# Side-chain changes in a minibinder against a DUF536 protein

The target was the DUF536 domain-containing protein of Mammaliicoccus sciuri.

Target sequence: MTKLITSATNPSVLDRLHLKHQLEDKEKQISFLDNPINKLNETLDNQQSFALQSNDKIEKLETKLQGVQQIVGILRKRPKNNFKKIIKGFLGNCLENNHQI

Starting binder: DDELEALFAEFENAGDNRRAQARAVLAILSVHFARSLPSTDRELDRLRDRAARFLADAEDDDSIIEGLIKFLERLQRFLRERRAAQ

Nothing was measured experimentally; all structures and effects on binding are computed predictions.

## F8Y

The binder change F8Y left predicted binding essentially unchanged, so the starting design remained the reference for comparison. In helix 1, F8 lay against target L91 and L95. Tyrosine kept the ring and reached only L91, with no evident benefit from its hydroxyl.

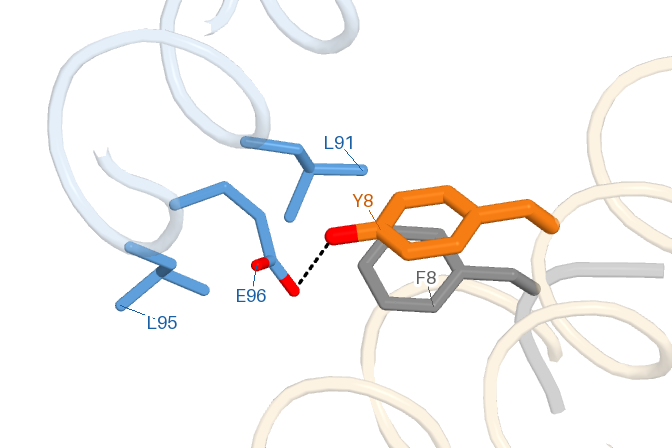
F8Y near target L91, L95 and E96, with the old side chain gray, the new one orange and target residues blue. Only one of the repeated predictions is pictured each time, with dashes for its possible hydrogen bonds; a bond that most other predictions lack is treated as absent in the text.

## R18Q and L75G

Predicted affinity was lower with R18Q and L75G, and the variant could not be placed reliably. R18 in helix 2 had hydrogen-bonded to the backbone of target K80 and touched F83, while binder L75 in helix 4 had met target L65. Glutamine has less reach, and glycine removes the side chain and destabilizes helices, so either could have contributed.

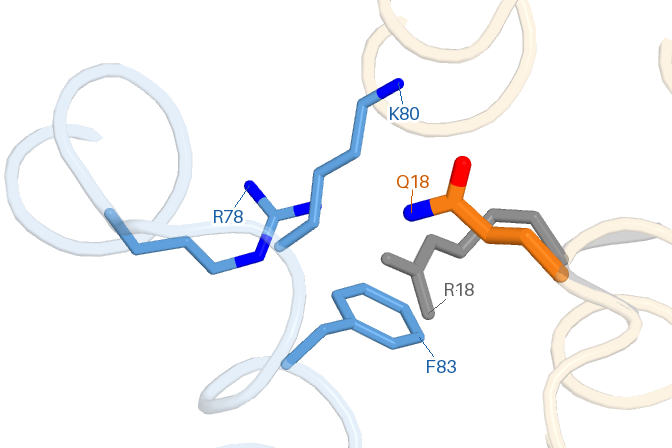
R18Q overlaid on the reference pose, near target R78, K80 and F83.

## V25D

V25D was predicted to weaken binding severely. The valine in helix 2 had nestled against target I87 and L91, and no dependable complex emerged with aspartate. The likely cause was the cost of burying a charge among nonpolar side chains.

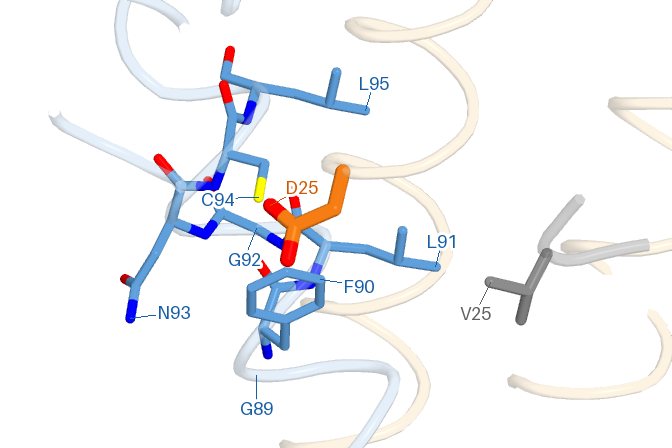
V25D overlaid on the reference pose, near target F90, L91 and C94.

## L37K and L68Q

The variant with L37K and L68Q ranked far lower, and its position on the target was uncertain. Binder loop residue L37 had contacted target I58, and L68 in helix 4 had contacted target F83. Both changes put polar groups at hydrophobic contacts, a plausible penalty that could not be assigned to either alone.

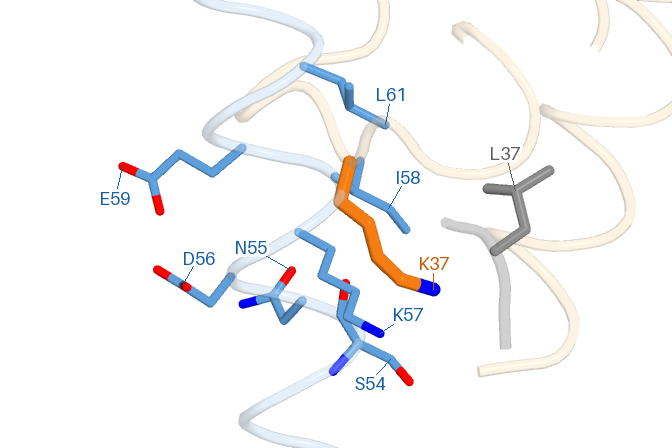
L37K overlaid on the reference pose, near target S54, I58 and L61.

## L29Y and L72P

Together, L29Y and L72P greatly reduced predicted binding and left no trustworthy pose. The leucines had rested against target L91 and F90, respectively. Proline may have distorted helix 4, and the larger tyrosine may have crowded its site.

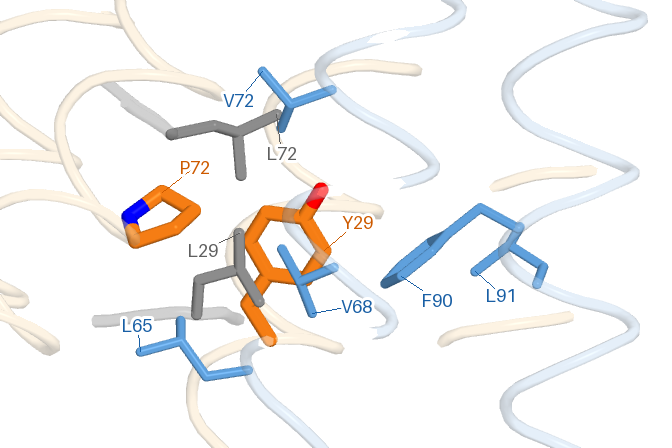
L29Y and L72P near target V68, V72, F90 and L91.

## Q76E and R80E

With Q76E and R80E in helix 4, predicted affinity was about the same, and neither was kept. Position 76 traded a hydrogen bond to the backbone of target L65 for one to Q69. Position 80 lost its salt bridge to target E62 and leaned on L65 instead. The original polar contacts thus appeared replaceable.

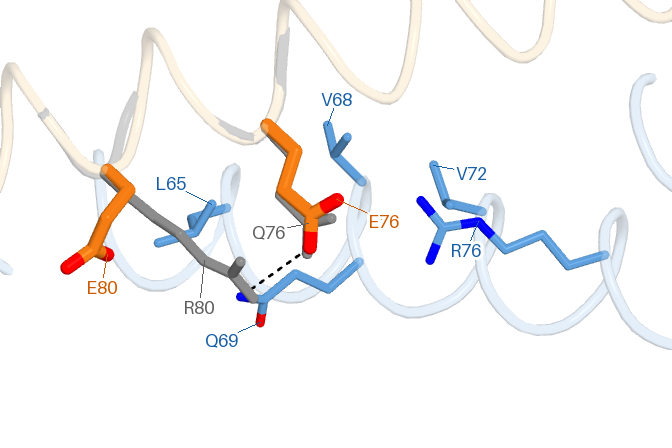
Q76E and R80E near target L65, V68 and Q69, with the old binder overlaid on the new pose.

## D1S and L68N

D1S and L68N were predicted to impair binding greatly, and the binding mode became unclear. Binder D1 had made no consistent contact, whereas L68 had adjoined target F83. The small, polar asparagine was therefore the likelier cause, although it was not tested alone.

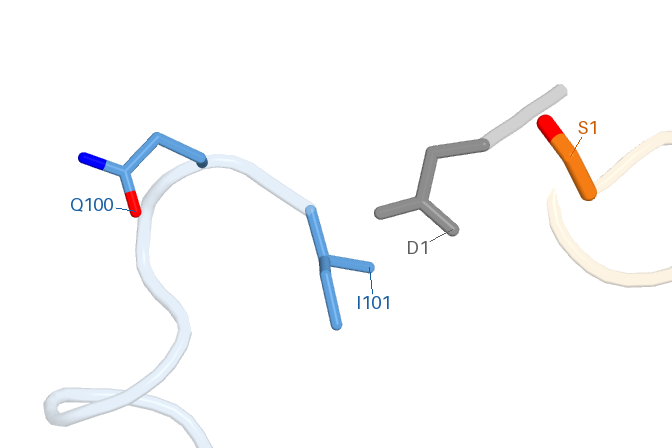
D1S overlaid on the reference pose, near target Q100 and I101.

## R18M

R18M improved predicted binding, and this variant became the reference. Methionine gave up the hydrogen bond to the backbone of target K80 but lay against both K80 and F83. A flexible, uncharged side chain probably suited the aromatic ring and its positively charged surroundings better than arginine did. Binder D61 also gained contact with target K80, and binder I65 with target L75.

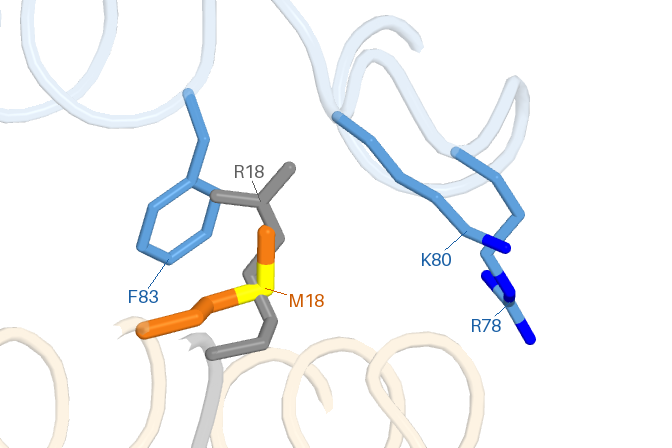
R18M near target R78, K80 and F83.

## L68H and L72M

Predicted affinity was far lower with L68H and L72M, and no reliable complex was obtained. Binder L68 had sat against target F83 and I87, and binder L72 against target F90. Methionine preserved nonpolar character, so suspicion again fell on a more polar residue at 68, though the effects were not separated.

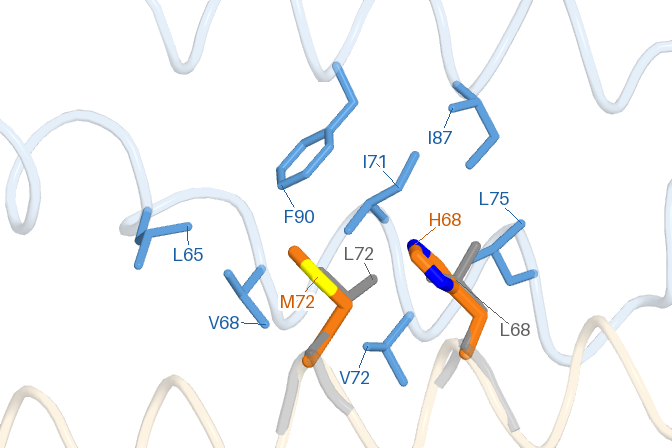
L68H and L72M overlaid on the reference pose, near target V68, L75, I87 and F90.

## E12K and F33V

Combining E12K with F33V reduced predicted binding. Binder E12 had formed salt bridges with target K84 and K88, whereas lysine only grazed K84. Binder F33 had covered target L61 and L65, whereas valine scarcely reached L61. Charge repulsion, lost hydrophobic bulk or both could explain the decline.

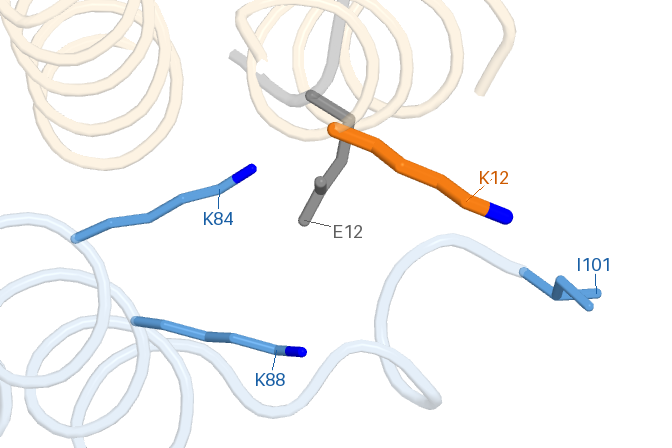
E12K near target K84, K88 and I101.

## M18N and E66P

The M18N and E66P variant ranked far below the reference and had no well-defined placement. Binder M18 had contacted target K80 and F83, and binder E66 had paired with target R78. Asparagine offered less nonpolar surface, while proline removed a charge and may have disturbed helix 4.

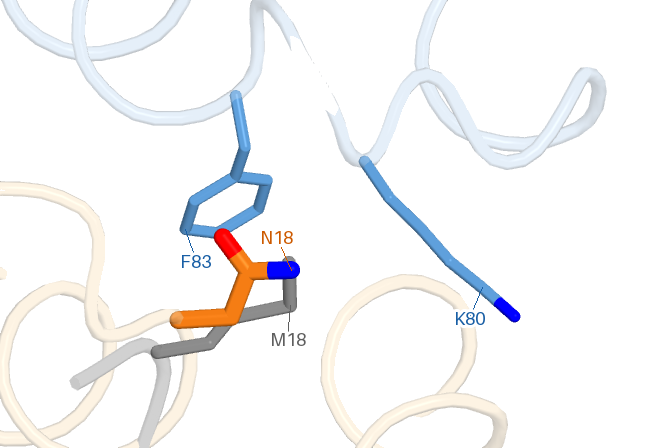
M18N overlaid on the reference pose, near target K80 and F83.

## Q76A and R83I

Q76A and R83I were predicted to strengthen binding, and both entered the reference. Alanine lost the hydrogen bond to the backbone of target L65 and only brushed the surface. Isoleucine gave up a salt bridge to target E59 and settled against L61 and E62, while binder Q86 reached target I58. Packing near the end of helix 4 may have outweighed the polar losses, but the credit belonged to the pair.

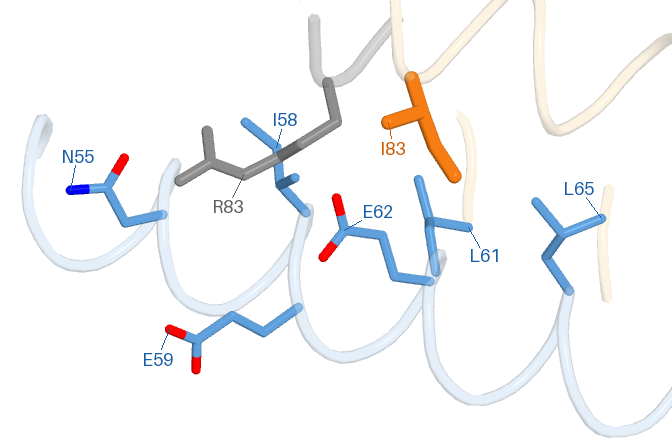
R83I near target I58, E59, L61 and E62.

## Q21I and S36M

Predicted affinity was higher with Q21I and S36M in helix 2, making this variant the reference. Isoleucine met the same target residues as glutamine, F83 and K84, with a more hydrophobic surface. Serine had hardly reached target L61, whereas methionine lay along L61 and K64, its backbone hydrogen-bonding to K57. Better nonpolar burial at either site could account for the gain.

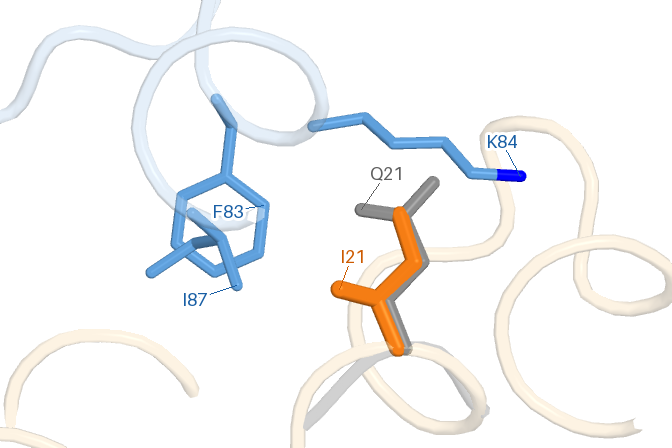
Q21I near target F83, K84 and I87.

## E66D

E66D made no appreciable difference to predicted binding and was not carried forward. The shorter aspartate preserved the salt bridge with target R78, suggesting that either acidic side chain could serve.

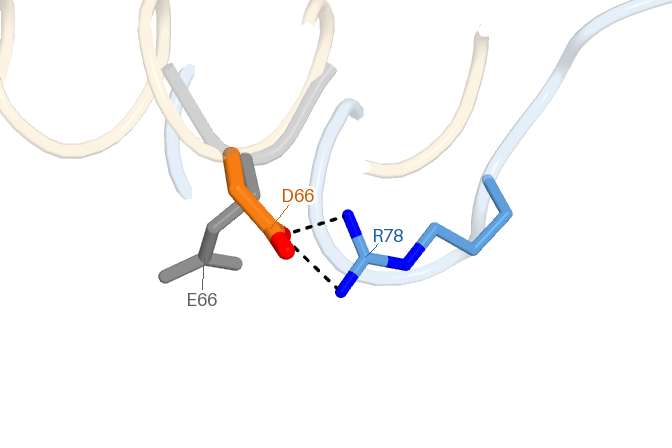
E66D beside target R78.

## F8M

The F8M variant ranked about level with the reference, which was retained. Methionine kept the contact with target L95 and lost that with L91. Tyrosine had earlier done the reverse, so this position seemed tolerant of different large, mostly nonpolar residues.

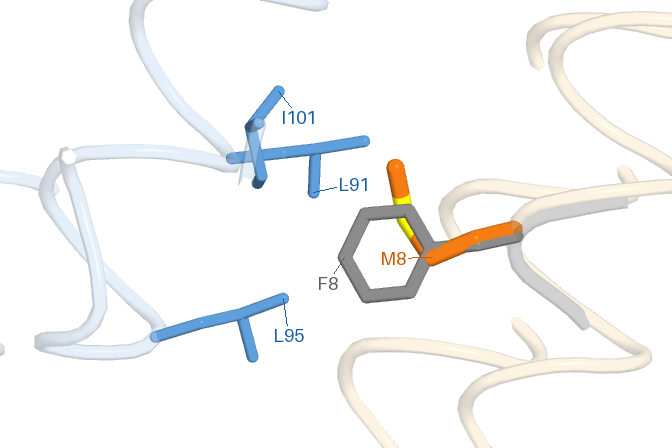
F8M near target L91, L95 and I101.

## E66D and L75R

Pairing E66D with L75R was predicted to weaken binding. Aspartate still paired with target R78 and had been neutral alone, which implicated L75R. Binder L75 had only skimmed target V68, and arginine found no stable partner, so direct contacts explained little. The leucine may instead have supported the binder's own helix packing.

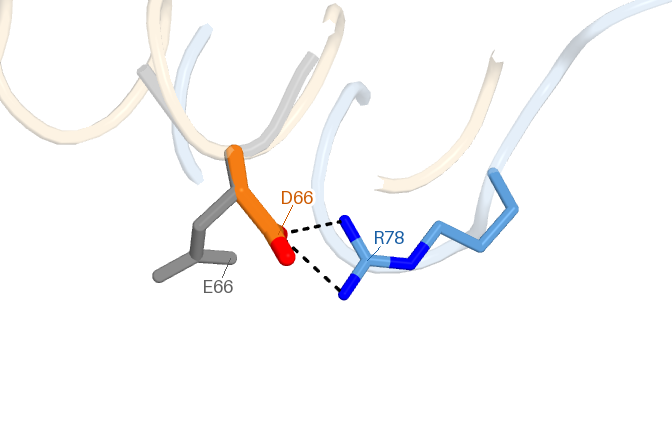
E66D beside target R78.

## L37I and Q86A

Predicted binding was effectively unchanged by L37I and Q86A, and the reference stood. Isoleucine touched target L61, where the reference leucine had no lasting contact, and alanine preserved the contact with target I58. An added contact thus did not guarantee a gain.

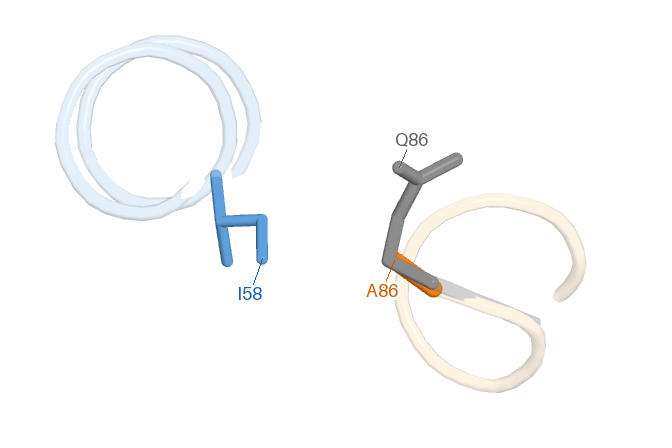
Q86A beside target I58.

## F8M and Q86A

F8M with Q86A gave similar predicted affinity and was not adopted. Methionine again kept target L95 but not L91, and alanine still met target I58. The glutamine's amide appeared dispensable.

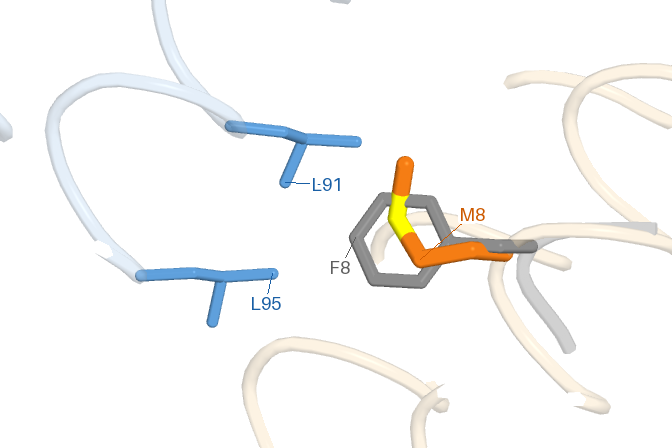
F8M near target L91 and L95.

## The final design and the target's preferences

The best design carried R18M, Q21I, S36M, Q76A and R83I. Its predicted affinity was far higher than that of the starting design, and its interface was modelled with confidence.

Final binder: DDELEALFAEFENAGDNMRAIARAVLAILSVHFARMLPSTDRELDRLRDRAARFLADAEDDDSIIEGLIKFLERLARFLRERIAAQ

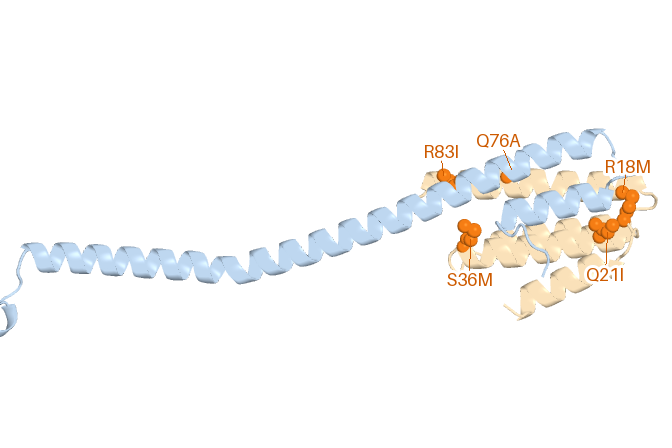
The final complex, with the target pale blue, the binder pale orange and side chains that differ from the start as orange spheres.

The predictions favored a broad hydrophobic binder face. Binder F8, F11, V25, I28 and L29 gathered around target L91, while binder M18, I21, I65 and L68 surrounded target F83, and binder L72 met target V68, V72 and F90. Binder F33, M36 and I83 covered target L61. Every retained change replaced a polar or charged residue with a nonpolar one, although only R18M was tested alone. Acidic residues at binder positions 12 and 66 complemented target K88 and R78, whereas positions 8, 76 and 86 allowed some latitude.

The predictions argued most directly against aspartate at binder position 25 and arginine at 75. Paired changes also suggested avoiding polar residues at 18 and 68, a positive charge at 12, a small side chain at 33, and proline or glycine within helix 4.